Substitutions in a nanobody against GrdX

The target is the bacterial GrdX protein: MNKINIITNNPKVCQKYNENYKVTFIEGTYMDVLAITRDFIHKGHELLTHPLSGSIKPNETPYKSILISDQPHTMKMHSLMIIEDSIHTAKKFMEMKKMPKWTESILEDFSEIDYRLLESGIESTKI

The starting nanobody (VHH), numbered sequentially along its chain: DVQLQASGGGSVQAGGSLRLSCVASQNILLLQFMGWYRQVPGSQRERVALIAQAVTSYAGSVEGRFTISRDNAKNSIYLQMNNLKPEDSAVYYCRAVLGQEYWGQGTQVTVSS

All structures and binding effects described here come from computation, with none measured in an experiment.

1. The substitution A52->I, in the binder's CDR2, is predicted to diminish binding greatly. A52 rests against target I113, and isoleucine keeps that contact while also reaching target I56. Elsewhere, binder Q32 trades target F110 for W102, and binder E101 loses its packing against target I106. The branched side chain may be too bulky here, shifting its neighbors. The starting design remains the baseline.

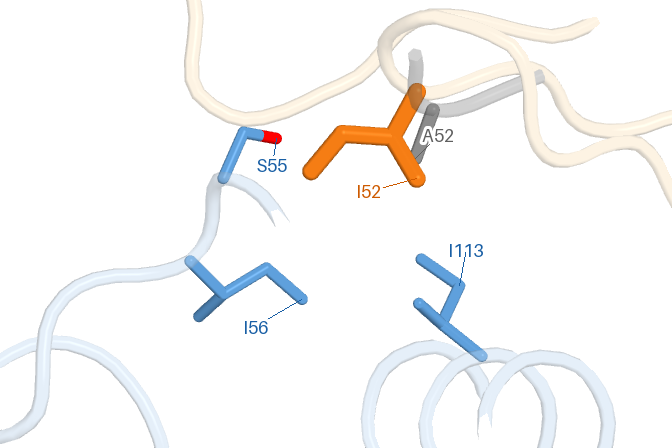
A52->I beside target S55, I56 and I113, with the old side chain in gray, the new one in orange and target residues in blue. These views use one predicted model apiece and draw its polar contacts as dashes; the discussion ignores those that don't recur across predictions.

2. With S57->G in CDR2, the design ranks about level with the baseline. The serine hydrogen-bonds to target E112 and lies against both E112 and R116. Glycine only grazes R116, but the backbone of binder Y58 gains a hydrogen bond to that arginine, which may offset the loss. The baseline keeps serine.

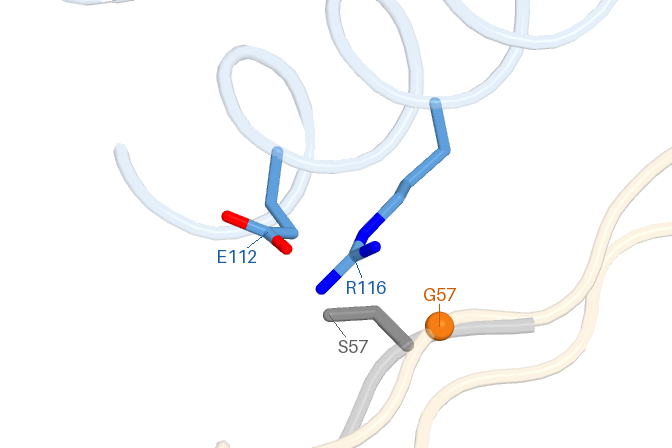
S57->G with target E112 and R116.

3. S57->Q ranks worse. Glutamine still lies against target E112 and R116 but lacks serine's hydrogen bond to E112, while binder L50 picks up target I113. Since glycine gives up the same bond at no evident cost, the longer side chain is a likelier cause than the missing bond alone. The substitution is dropped.

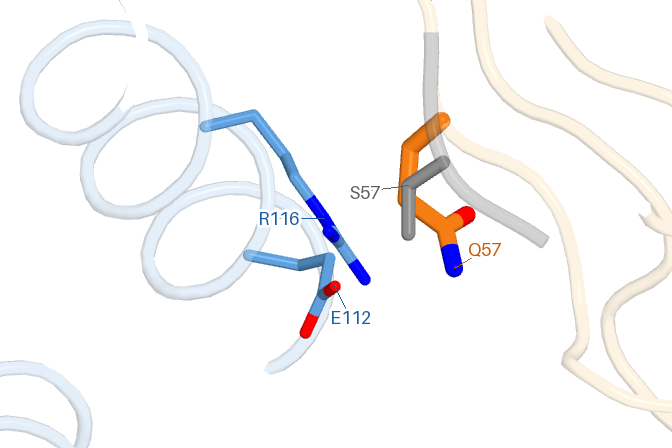
S57->Q next to target E112 and R116.

4. The modelled interaction gets much weaker with S57->F. The ring touches target E112 but has neither the hydrogen bond nor the contact with target R116, and binder L50 comes away from E112. A large nonpolar group seems a poor fit beside these charged side chains. Serine stays.

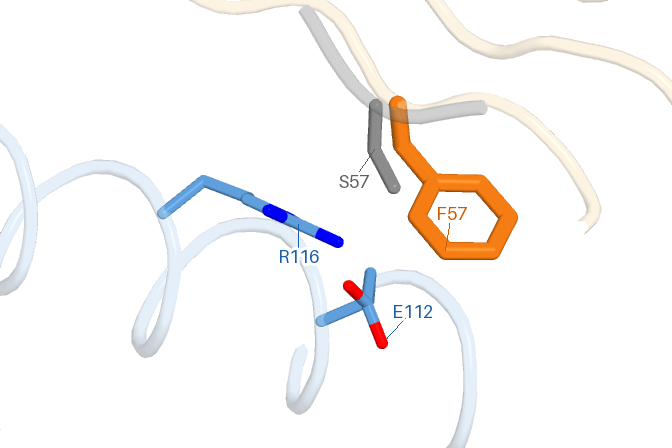
S57->F alongside target E112 and R116.

5. L31->F, in CDR1, is predicted to boost binding. Neither leucine nor phenylalanine makes a lasting contact with the target, so the contacts do not explain the gain. An effect on the loop that carries binder Q32 and F33 is possible, but only a guess. F31 enters the baseline.

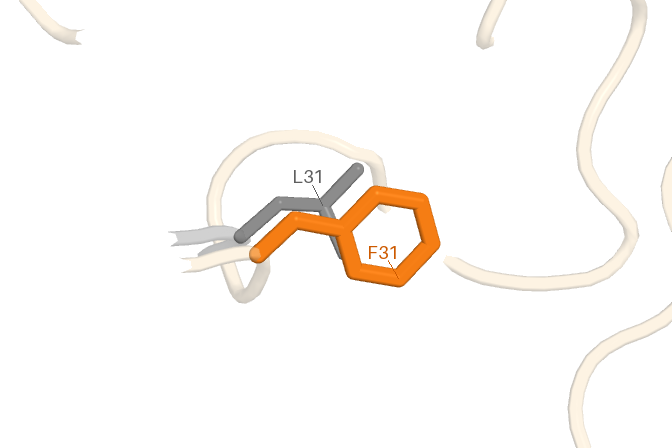
L31->F, with no target residue near enough to be drawn.

6. F33->G, also in CDR1, ranks far worse than the new baseline. The phenylalanine sits against I106, D109, F110 and I113 on one face of a target helix, whereas glycine holds no stable contact. Binder L50 gains target I113, but binder S57 loses a hydrogen bond that it makes to target R116 in this baseline. Uncovering the largely hydrophobic helix face probably accounts for the drop, and F33 is retained.

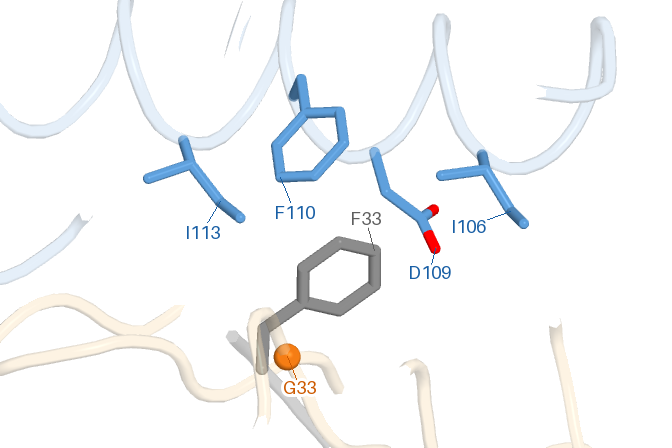
F33->G with target I106, D109, F110 and I113.

7. Predicted binding is sharply diminished by L50->Y in CDR2. Leucine fits against target D109 and E112. With tyrosine the binder cannot be placed reliably on the target, so there are no new contacts to interpret. The ring may simply need more room than the site offers. L50 stays.

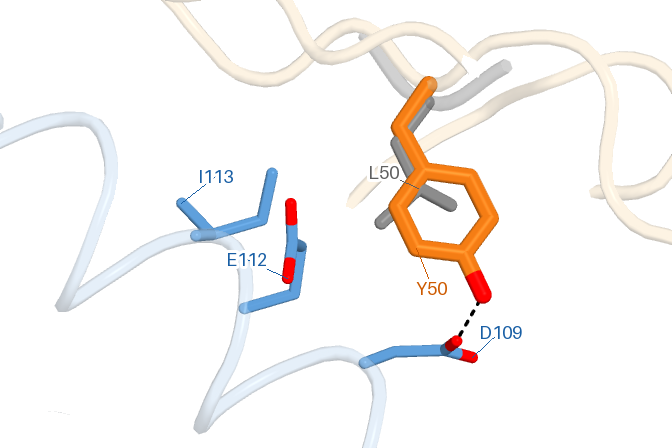
L50->Y near target D109, E112 and I113.

8. Q32->K in CDR1 makes the modelled interaction weaker. Glutamine hydrogen-bonds to target E60 and leans on E60 and F110. Lysine keeps the packing and forms a salt bridge with E60, but it also brings its positive charge close to target K57, and binder S57 loses its bond to target R116. Repulsion may outweigh the new charge pair, which would make a neutral polar group the better match. Q32 is kept.

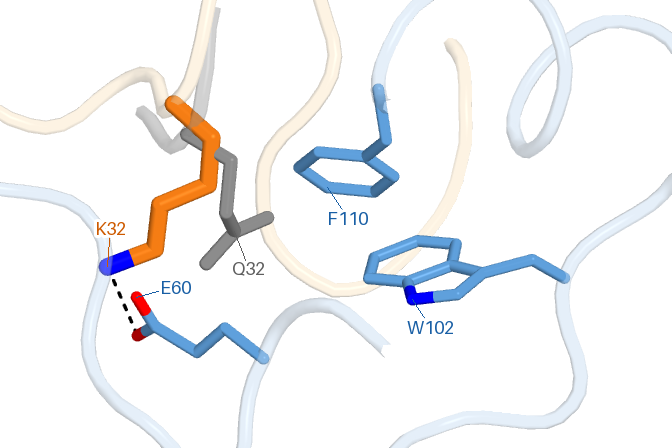
Q32->K among target E60, W102 and F110.

9. The design ranks far worse with V55->F in CDR2. Valine contacts target R116 and L117, and phenylalanine extends this to target I113. At the same time, binder A52 loses I113 and binder S57 no longer nestles against target E112. The ring appears to win its extra contact by displacing its neighbors, and it is not carried forward.

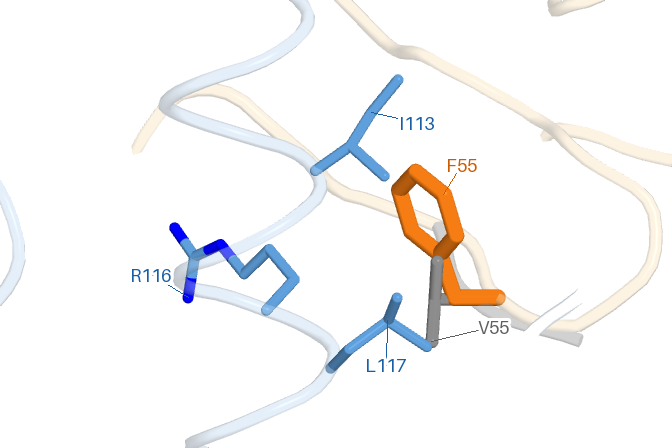
V55->F beside target I113, R116 and L117.

10. R95->Q, in CDR3, leaves predicted binding essentially unchanged. Arginine makes a salt bridge with target D109 and a hydrogen bond to target S105, while glutamine only brushes target I106 and D109. The bond from binder S57 to target R116 also goes. The arginine's contacts may add little net benefit, perhaps because binder Y37 and R47 already engage D109. The baseline retains R95.

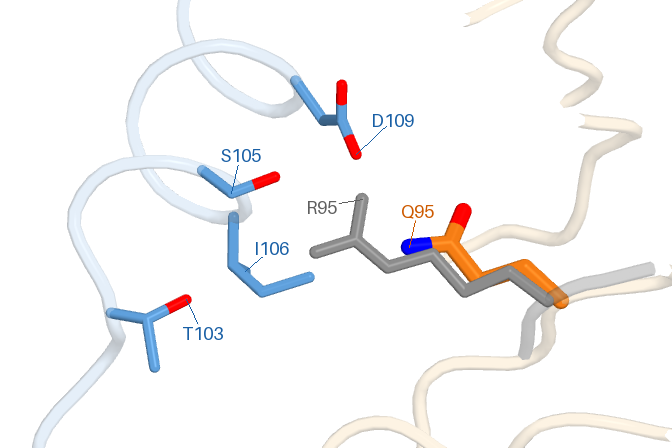
R95->Q with target T103, S105, I106 and D109.

11. S57->E is expected to diminish binding substantially. In this baseline, serine hydrogen-bonds to both target E112 and R116. Glutamate touches both but bonds to neither, and it sets a negative charge beside E112, which binder L50 no longer contacts. Charge repulsion on top of added length could explain why the penalty is larger than for the similarly sized glutamine in round 3. The baseline is unchanged.

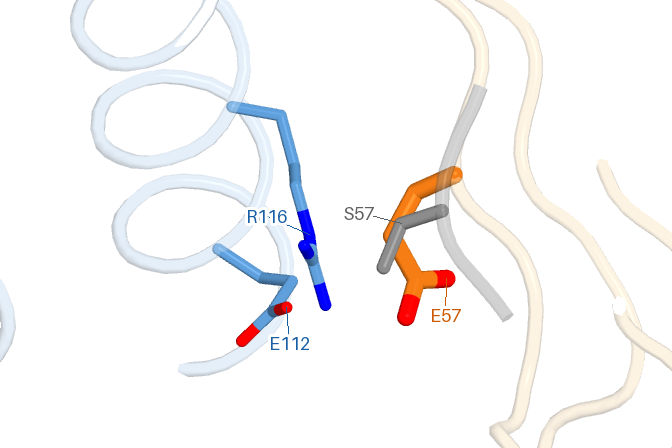
S57->E next to target E112 and R116.

12. With S57->Y, the modelled interaction becomes far weaker. Tyrosine lies against target E112 alone, and its hydroxyl replaces neither of serine's hydrogen bonds. Binder R47 and L50 both lose their packing against E112. Taken with the other substitutions at this position, this suggests a size limit: glycine is tolerated, and every larger residue tried does harm. Serine is kept.

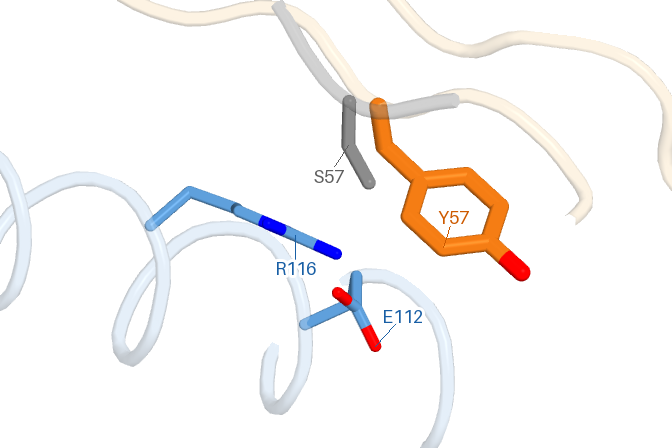
S57->Y alongside target E112 and R116.

13. L50->F ranks much worse. Relative to leucine, phenylalanine keeps target E112 but exchanges target D109 for I113. Binder R47 loses both its salt bridge and its packing with E112, and binder S57 loses its bond to target R116. Together with the tyrosine of round 7, this suggests that an aromatic ring crowds the site, here at the expense of the surrounding polar contacts. Leucine remains.

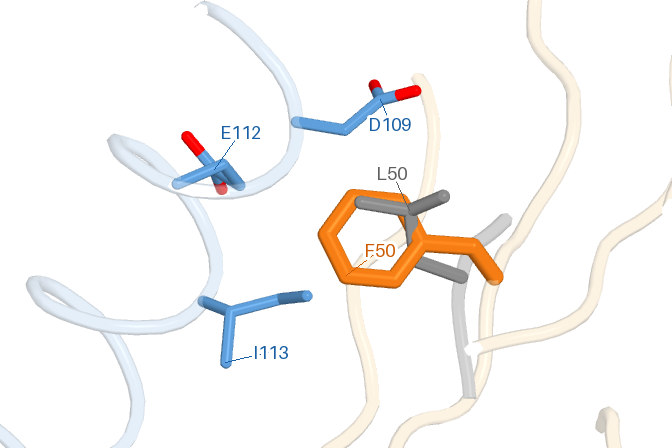
L50->F near target D109, E112 and I113.

14. The modelled interaction gets stronger with Q53->G in CDR2. Glutamine rests against S55 in a target loop, whereas glycine makes a backbone hydrogen bond to the same residue. Removing the side chain plausibly lets the main chain approach more closely, or adopt a shape that suits the bond. G53 joins F31 in the baseline.

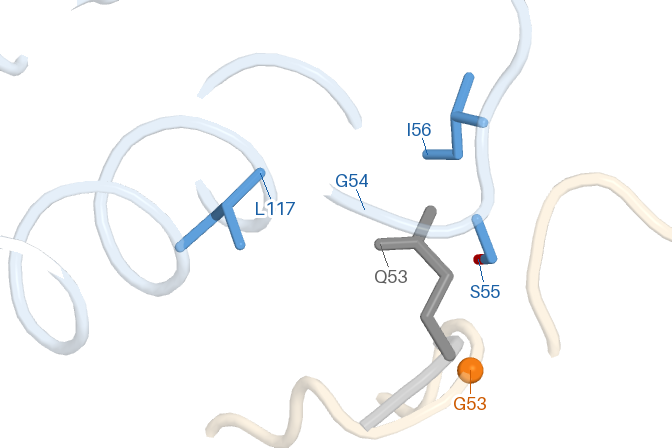
Q53->G with target G54, S55, I56 and L117.

15. E101->T in CDR3 is predicted to diminish binding. Both side chains make only glancing contact with target I106, so the local contacts offer no explanation. Farther away, binder R47 moves away from the like charge of target K12 but loses its salt bridge with target E112, and binder S57 loses its bond to target R116. The effect may therefore be indirect. E101 stays.

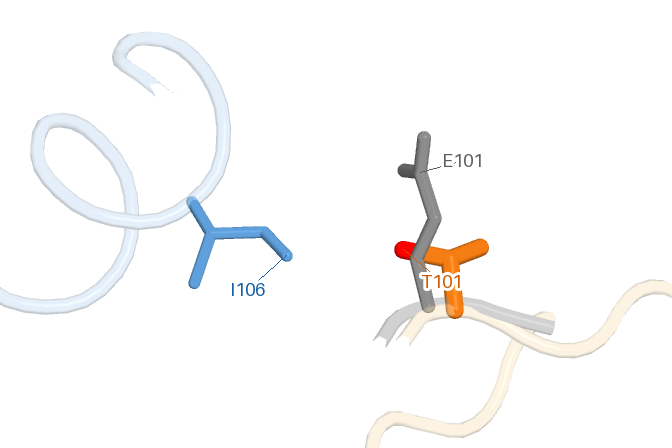
E101->T beside target I106.

16. V55->W makes the modelled interaction much weaker. Valine lies against target R116 and L117; tryptophan keeps L117, leaves R116 and reaches target S120. As with phenylalanine in round 9, a large ring finds a new contact while an existing one is lost, so a compact side chain seems to suit this part of the helix. The baseline keeps V55.

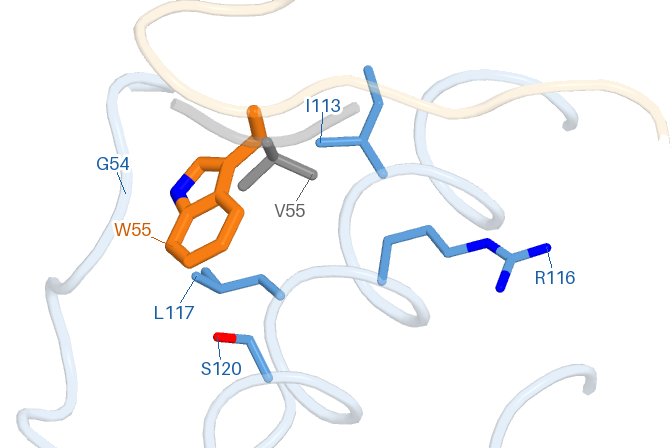
V55->W among target G54, I113, R116, L117 and S120.

17. F33->Y ranks better than the baseline. Tyrosine preserves the ring's contacts with target I106, D109, F110 and I113 and adds a hydrogen bond to D109. Binder R47 also gains a salt bridge with target E108. The likely advantage is that the hydrophobic cover lost with glycine in round 6 stays intact, while the hydroxyl gives the aspartate a polar partner. Y33 is carried forward.

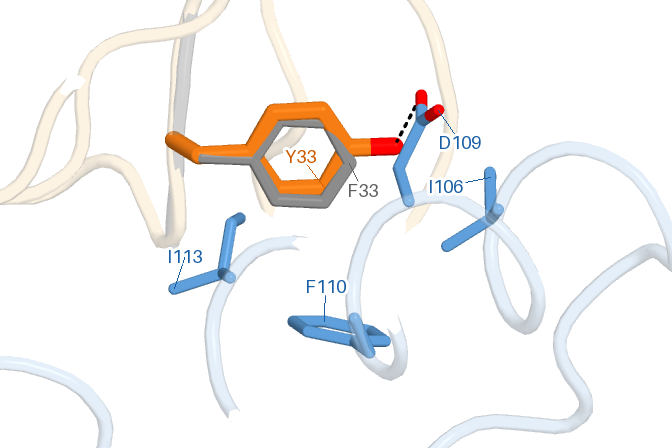
F33->Y with target I106, D109, F110 and I113.

The best design overall combines L31->F, Q53->G and F33->Y. It ranks far better than the starting nanobody, and its interface is predicted with confidence.

Its sequence is: DVQLQASGGGSVQAGGSLRLSCVASQNILLFQYMGWYRQVPGSQRERVALIAGAVTSYAGSVEGRFTISRDNAKNSIYLQMNNLKPEDSAVYYCRAVLGQEYWGQGTQVTVSS

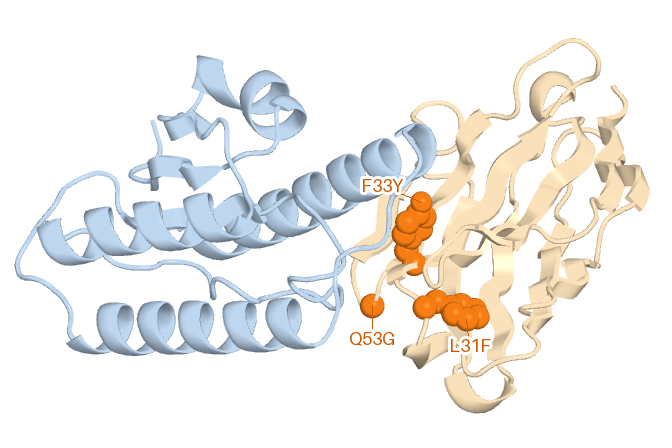
The whole final complex, with the target in pale blue, the binder in pale orange and the side chains that differ from the start as orange spheres.

Against GrdX, the predictions favor a binder that covers the hydrophobic face of the target helix at I106, F110 and I113 while giving polar partners to the adjacent E108, D109 and E112. An aromatic ring at binder position 33 is central, and tyrosine, which does both jobs, is the best residue tried there. The binder's framework residues Y37 and R47 also engage the acidic patch, though neither is tested by substitution. Binder R95 pairs with target D109 too, but glutamine serves about as well.

Around this core, the predictions favor compact side chains in the binder's CDR2: leucine at 50, alanine at 52, glycine at 53, valine at 55, and serine or glycine at 57. They prefer neutral glutamine to lysine at binder position 32, and they favor binder F31 and E101 for reasons that direct contacts do not reveal. The changes to avoid in the binder are aromatic rings at 50, 55 or 57, added bulk at 52, a long or acidic side chain at 57, and removal of the ring at 33.